# Reading a minibinder interface, substitution by substitution

The target is a DUF19 domain-containing protein from Araneoidea.

Target sequence: MSQSTPQTQLVTMTKDELIEIVNCIAQSKNQKMCDRFKACDMMMPEQVRMAQVKCEQTITPNQKGQCNENERLYPSNEVISQIFDCITGNTIKLNAEENKKMVEFETCVRSLYVGNCKLPVLAKQ

Starting minibinder sequence: LTEEERALALLAEQIKKDDDPFELFMFVKEKAKDLSAESFKRVMLEAVPMMKPHHDEYRRRAAQ

Co-folded model of the target and the binder:
């Protein structure tokens, strides 16, 4: 039996850091931010992207996923956390190329956070 | 110059033209494709203070 322990860490950021970033984007009321977040999402390896699609369909099947005055991309931090756990539970160990793509994704969303929210906690360490 | 030092130098010049952190991320990704994942992370983190004045101005305008 291989790894079954829930992950609390991506490649370069914690689960909590990712939730903070995604939550800021999700409640931004700024469609440009959500479009850029979707561009960041496309940088993830296909294995992770496919897991994300399945997990979002399972956990938020009726959510529209917009970032306007009437909708959030994700409804709560709890939903974001559940999707994270679902994705990590539905992916196998990433190879070196996949890890590089994950770092690109993580850096991409940090750039959105710096530009629209606040400095990432890791930037001060 | 190391690849990291070269990437930071390119970024410092690019910030004068475009200070949007997302556009700067895309610029480094295109111009420094050979950076390792760790080096790329380090370059972008070290560049954050260079972007802070523009970020603070953007936040002020968005809050109005």
């Amino acid at each position: 039996m291989s790894q079954s322990t829930p992950q609390t860490q991506l490649v370069t950021m914690t689960k909590d850091e990712l939730i903070e970033i995604v939550n800021c984007i999700a409640q931004s009321k700024n469609q440009k931010m959500c479009d850029r977040f979707k561009a960041c999402d496309m940088m993830m390896p296909e294995q992770v992207r496919m897991a994300q699609v399945k997990c979002e369909q399972t956990i938020t099947p009726n959510q529209k996923g917009q970032c306007n005055e009437n909708e959030r991309l994700y409804p709560s931090n709890e939903v974001i956390s559940q999707i994270f756990d679902c994705i990590t539970g539905n992916t196998i160990k990433l190879n070196a190329e996949e890890n590089k793509k994950m770092v690109e994704f993580e850096t991409c969303v940090r750039s959105l956070y710096v530009g629209n929210c606040k400095l990432p906690v890791l930037a001060k360490q | 110059l190391t690849e990291e030092e070269r990437a930071l130098a390119l970024l410092a010049e690019q910030i004068k033209k475009d200070d949007d952190p997302f556009e700067l991320f895309m610029f480094v990704k295109e111009k420094a494709k050979d950076l390792s994942a760790e080096s790329f992370k380090r370059v972008m983190l070290e560049a954050v203070p260079m972007m802070k004045p523009h970020h603070d101005e953007y936040r002020r305008r968005a809050a109005q």

Every structure and every judgment of binding here comes from prediction, not measurement.

## 1. K29→I

The parent sequence, meaning the best design so far, is at first the starting binder. Its K29, in helix 2, rests against target M43. Will isoleucine suit that nonpolar neighbor?

Predicted affinity decreases sharply, and no reliable bound arrangement emerges. Lysine's reach or charge may matter, or the β-branched isoleucine may sit poorly in the helix. K29 stays.

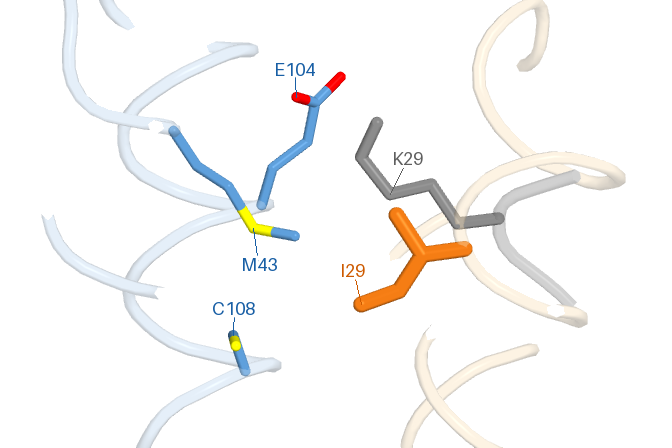
K29→I near target M43, E104 and C108, with the old side chain gray, the new one orange and target residues blue. The close-ups each come from a single predicted structure, whose polar contacts are dashed; the text follows the consensus of the predictions, so the two can differ.

## 2. F25→G

Binder F25, also in helix 2, lies against target M43, T107, C108 and S111. What happens with glycine there?

The candidate is predicted to bind far worse and cannot be placed on the target with confidence. Glycine removes the ring and tends to loosen helices, and either effect could contribute. The parent sequence keeps F25.

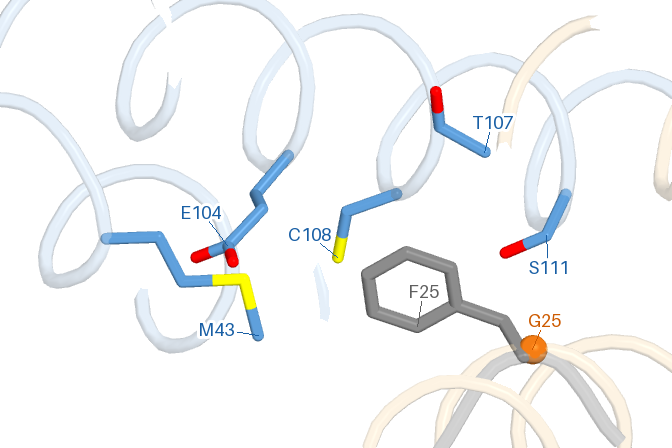
F25→G overlaid on the parent's pose, with target M43, E104, T107, C108 and S111.

## 3. Y58→H

In binder helix 3, Y58 grazes target G115 and N116. Does histidine, a smaller polar ring, make a difference?

Predicted affinity is about the same, and the substitution is not kept. H58 has no lasting target contact, while the binder shifts and its K52 gains a hydrogen bond to the backbone of target L122. The tyrosine's light touch probably contributes little.

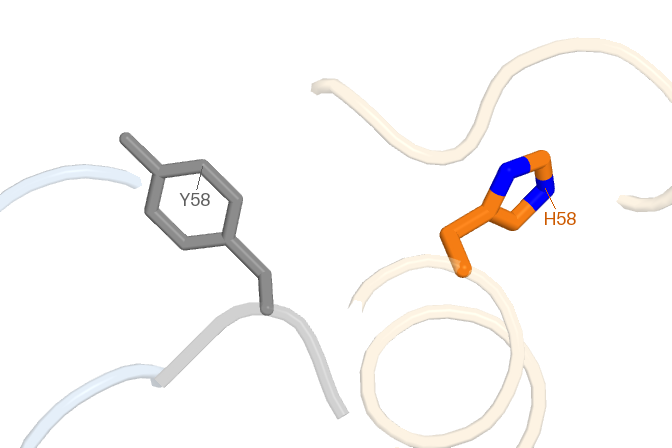
Y58→H with the parent overlaid on the new pose and no target residue close enough to draw.

## 4. F22→E + H55→F

Binder F22, in helix 2, nestles against target R36, C108 and L112, while H55, in helix 3, brushes target V114 and K118. How do glutamate and phenylalanine fare in their places?

This candidate is predicted to bind worse and is dropped. Its placement is uncertain. Glutamate could in principle pair with target R36, but its charge probably suits C108 and L112 poorly. The effects of the two substitutions cannot be separated here.

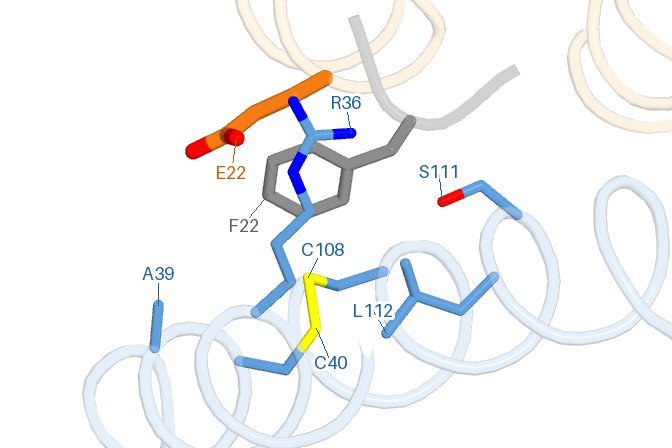
F22→E with target R36, A39, C40, C108, S111 and L112.

## 5. Y58→T

Binder Y58 still skims target G115 and N116. What if threonine, small and without a ring, takes over?

Predicted affinity holds roughly steady, and the parent sequence stands. The binder shifts, and T58 finds no stable partner. Together with the histidine result, this suggests that the interface does not depend on this tyrosine.

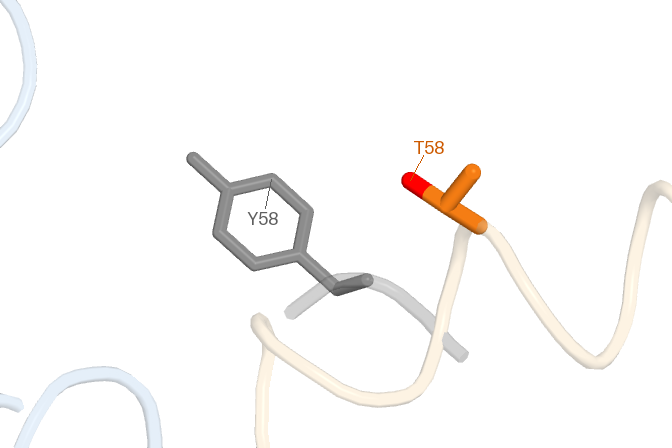
Y58→T with the parent overlaid on the new pose and no target residue within drawing range.

## 6. F22→M + R61→K

Binder F22 meets target R36, C108 and L112, whereas R61, in helix 3, has no persistent target contact. What comes of a flexible nonpolar chain at 22 and a different positive residue at 61?

Predicted affinity increases greatly, and this candidate becomes the parent sequence. M22 keeps the ring's partners and adds target C40, while K61 remains unengaged. The binder shifts: its F40 gains target K100 and V103, and its K41 gains V103. Binder P21, K29 and A37 lose target V114, M43 and K100, respectively. Methionine may mold to this patch better than a rigid ring, though neither substitution is tested alone.

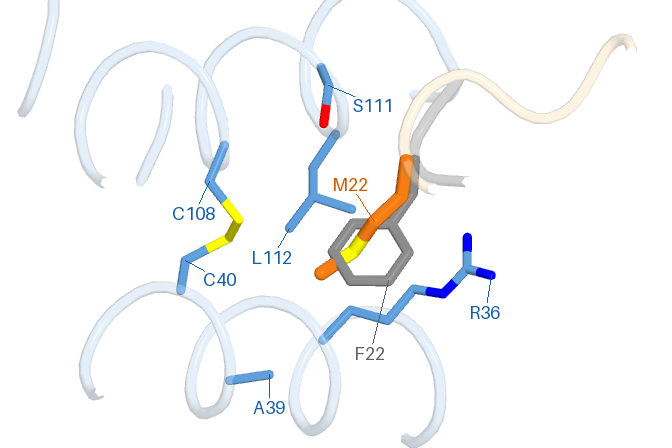
F22→M with target R36, A39, C40, C108, S111 and L112.

## 7. F40→Q

Binder F40, in helix 3, now lies across target K100, V103 and E104. Can polar glutamine serve beside these mostly charged residues?

The candidate is predicted to bind much worse, with no dependable docking geometry, so F40 stays. The ring probably covers the valine and the hydrocarbon stems of the lysine and glutamate. Charged residues can offer a largely nonpolar surface beneath their tips.

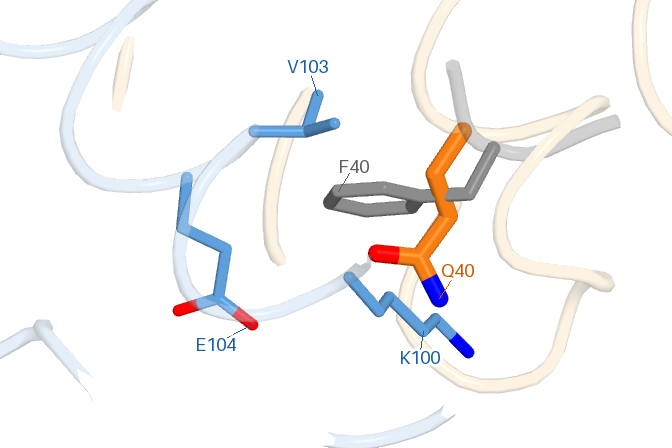
F40→Q overlaid on the parent's pose, with target K100, V103 and E104.

## 8. F25→M + A32→E

In binder helix 2, F25 now contacts target M43, E104, T107 and C108, and A32 just reaches target K100. How does methionine at 25 do alongside glutamate near that lysine?

Predicted affinity decreases steeply, and both substitutions are discarded. The complex is too uncertain for its contacts to be read. Position 25 may need a broad, flat ring as well as nonpolar character, although E32 could share the blame.

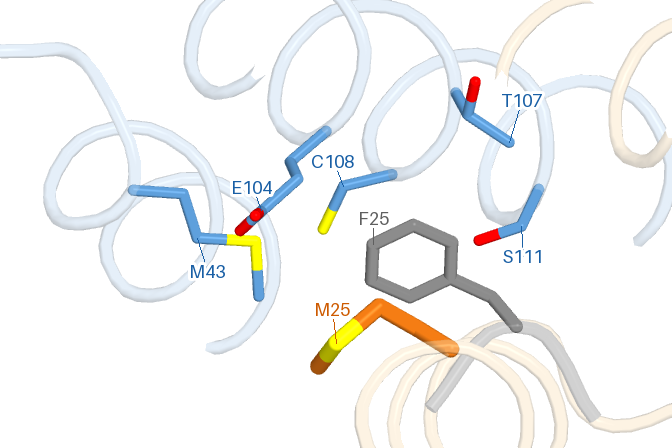
F25→M overlaid on the parent's pose, with target M43, E104, T107, C108 and S111.

## 9. F25→D + K52→M

Binder F25 sits on target M43, E104, T107 and C108, and K52, in helix 3, lightly touches target V114. What follows when the first turns acidic and the second nonpolar?

The pair is predicted to bind far worse and is not retained. No convincing complex forms. Aspartate would bring a negative charge onto a partly nonpolar patch beside target E104, a plausible cause. The effect of M52 is unknown.

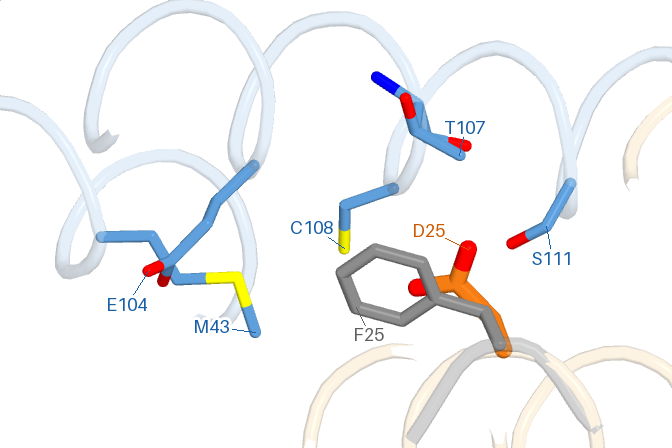
F25→D overlaid on the parent's pose, with target M43, E104, T107, C108 and S111.

## 10. M51→L + Y58→L

In binder helix 3, M51 presses on target S111 and Y58 grazes target G115. Is leucine a match for both places?

Predicted affinity decreases, leaving the parent sequence as it is. L51 only brushes S111, and L58 holds no contact. Binder V48 gains target T107, but binder P21 loses target S111 and binder F25 loses target E104. Leucine's shorter reach at 51 may loosen the fit, though this pair does not isolate it.

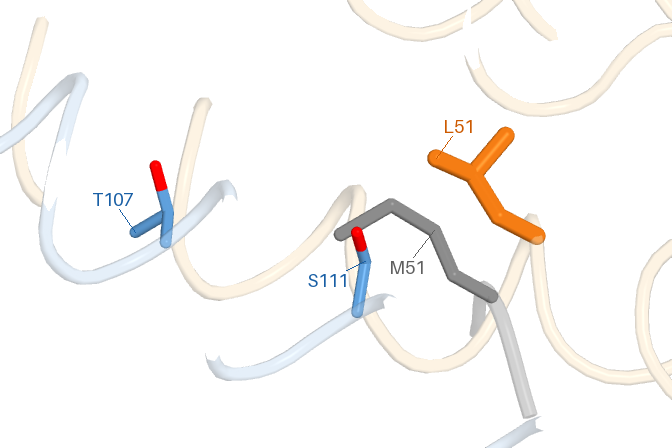
M51→L with target T107 and S111.

## 11. M22→E

Binder M22 is tucked against target R36, C40, C108 and L112. With an arginine so close, what does glutamate do on its own?

The candidate is predicted to bind far worse, and its position on the target is unresolved. M22 stays. Stripping water from a charged group beside the cysteines and leucine probably costs more than any attraction to R36 repays, which also fits candidate 4.

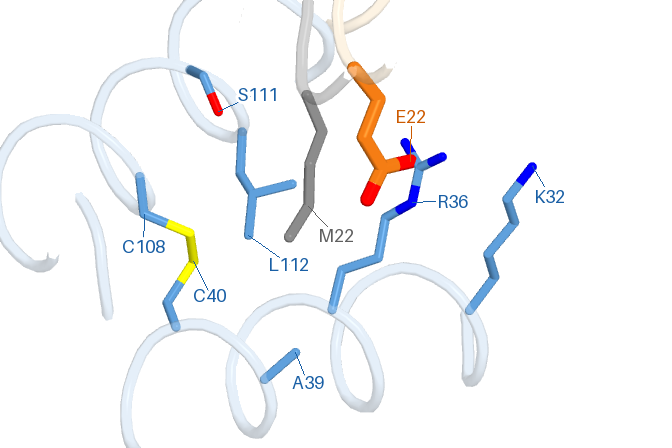
M22→E overlaid on the parent's pose, with target K32, R36, A39, C40, C108, S111 and L112.

## 12. H55→F

Binder H55 now makes only glancing contact with target K118. How does phenylalanine fare here as a lone substitution?

Predicted affinity increases, and F55 enters the parent sequence. Its ring settles on target V114 and G115, and binder R59 forms hydrogen bonds to the backbones of both. Binder V48 also gains target V114, while binder P21 loses target S111. The less polar ring likely covers this surface better than histidine does. In candidate 4, E22 may have masked that benefit.

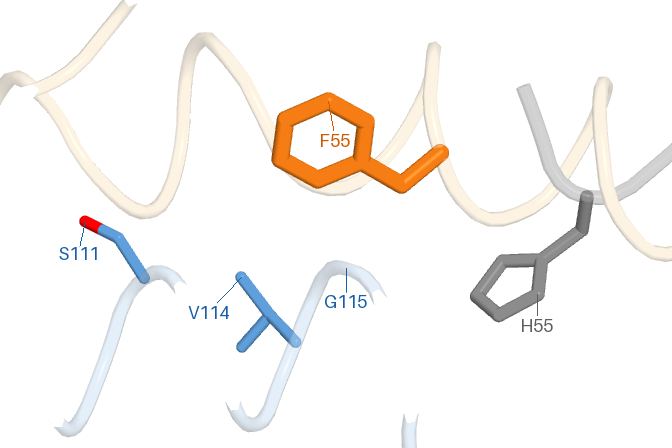
H55→F with the previous parent overlaid on the new pose, beside target S111, V114 and G115.

## 13. D20→E + D56→N

Binder D20, in the loop before helix 2, forms a salt bridge with target R36, and D56, in helix 3, has no regular target partner. What results from lengthening one acid and neutralizing the other?

Predicted affinity decreases sharply, so both aspartates stay. E20 keeps the salt bridge, and N56 skims target L119. Binder F55 trades target G115 for S111, while binder F25 and V48 lose target E104 and V114, respectively. The longer acid might nudge the helices out of place, or the charge at 56 might matter, but the contacts do not clearly explain so large a loss.

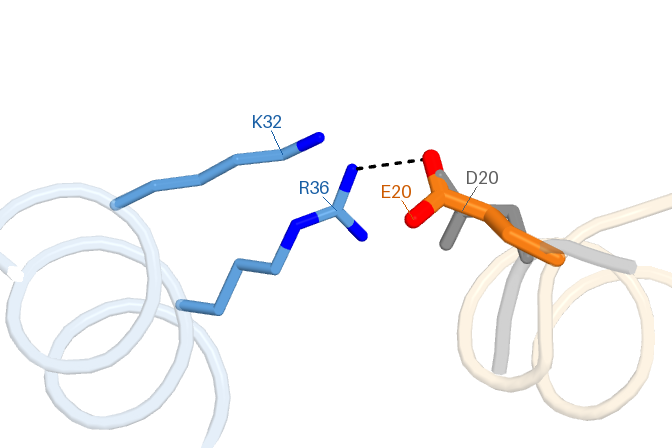
D20→E with target K32 and R36.

## 14. F25→Q + A37→E

Binder F25 covers target M43, E104, T107 and C108, and A37, early in helix 3, leans on target A96. Will these sites take polar side chains?

This candidate is predicted to bind much worse, yields no trustworthy complex and is set aside. Glutamine probably cannot reproduce the ring's packing, in line with the earlier substitutions at 25. A larger, charged residue at 37 may add to the cost.

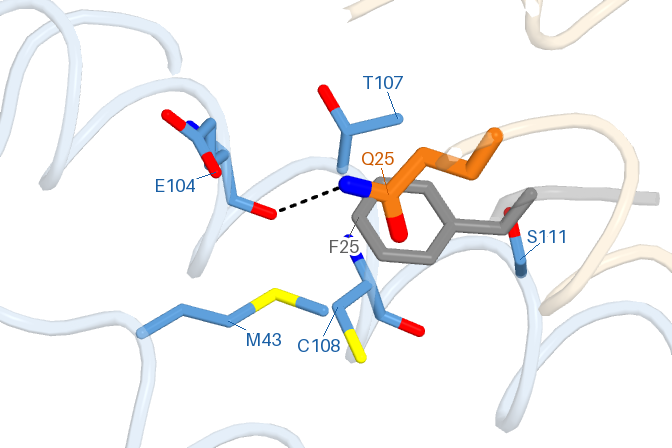
F25→Q with target M43, E104, T107, C108 and S111.

## 15. P53→K + Y58→L

Neither P53 nor Y58, both in binder helix 3, consistently touches the target in the current parent sequence. Do lysine and leucine there change anything?

The candidate is predicted to bind better, and both substitutions carry forward. Neither new residue engages the target, but binder M51 gains target S111 and binder V48 loses target V114. Proline disrupts a helix's backbone hydrogen bonds, so replacing it may steady helix 3. That remains an inference, since K53 is never tested alone and L58 also appears in candidate 10, where predicted affinity decreases.

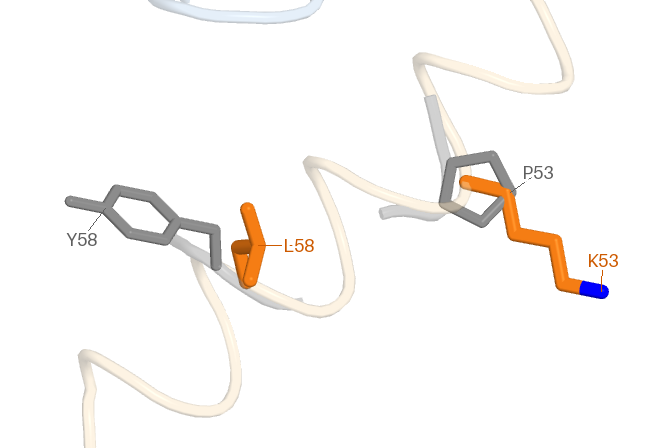
P53→K + Y58→L, with no target residue near enough to draw.

## 16. F25→L + A37→L

Binder F25 still meets target M43, E104, T107 and C108, and binder A37 meets target A96. What does nonpolar leucine do at both sites?

Predicted affinity decreases, and the parent sequence is unchanged. L25 retains target M43, T107 and C108 but not E104, while L37 contacts target N99 and K100. Binder P21 swaps target G115 for S111, and binder K41 and V48 pick up target V11 and V114, respectively. Leucine seems only a partial substitute for the ring, although L37 may also contribute to the loss.

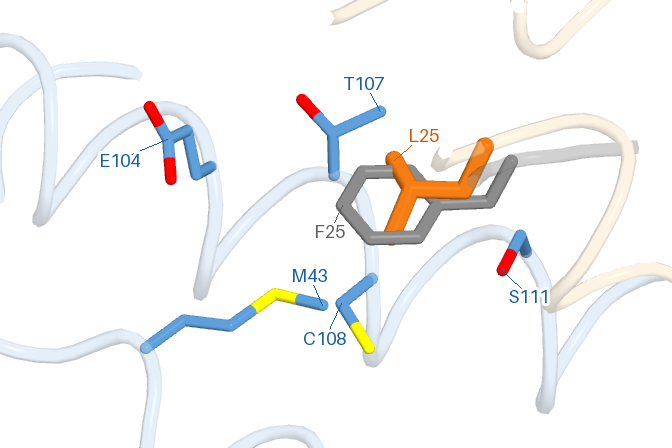
F25→L with target M43, E104, T107, C108 and S111.

## 17. L35→I + F40→I

Binder L35, in the loop between helices 2 and 3, makes a backbone hydrogen bond to target K100. Binder F40 rests on target K100, V103 and E104. How does isoleucine serve at each?

The candidate is predicted to bind far worse and is dropped, with no well-defined binding mode. As with glutamine, losing the broad ring at 40 is a likely cause, but branching at 35 could also distort the loop.

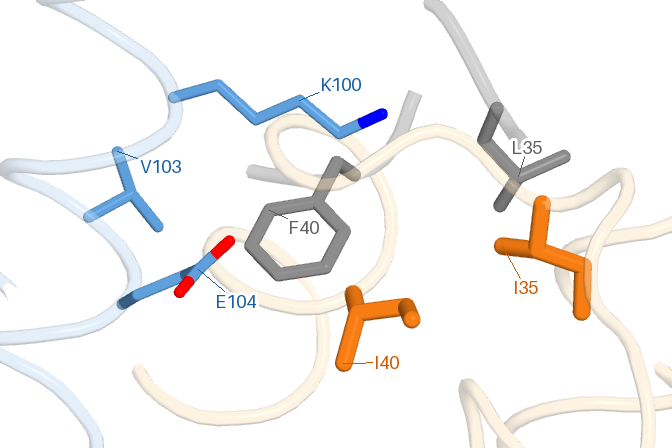
L35→I + F40→I overlaid on the parent's pose, with target K100, V103 and E104.

## What this target wants from a binder

Candidate 15 is the best design overall. It carries F22→M + P53→K + H55→F + Y58→L + R61→K, has a confidently modelled interface, and is predicted to bind far better than the starting binder.

Final sequence: LTEEERALALLAEQIKKDDDPMELFMFVKEKAKDLSAESFKRVMLEAVPMMKKHFDELRRKAAQ

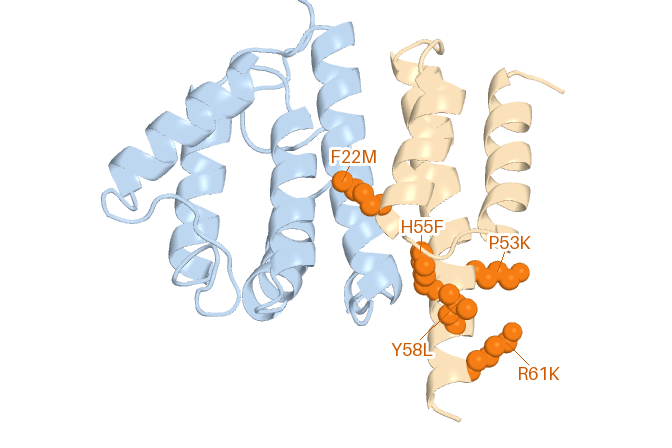
The final complex, with the target pale blue, the binder pale orange and side chains that differ from the start as orange spheres.

The predictions favor nonpolar anchors along binder helices 2 and 3. Phenylalanine is preferred at 25, against target M43, E104, T107 and C108; at 40, against target K100, V103 and E104; and at 55, against target V114 and G115. Flexible methionine appears to suit position 22, among target R36, C40, C108 and L112, though it arrives together with K61.

Around these anchors, the favored design keeps salt bridges from binder D20 to target R36 and from binder K29 to target E104. The binder backbone at K33 and L35 hydrogen bonds to target K100, binder R59 bonds to the target backbone at V114 and G115, and binder M51 reaches target S111. Helix 3 may do better without proline at 53, while position 58 seems tolerant.

The predictions argue against glutamate at 22, isoleucine at 29 and giving up the ring at 25 or 40. They also call for care with conservative substitutions, since predicted affinity decreases for the pairs containing D20→E, M51→L or F25→L.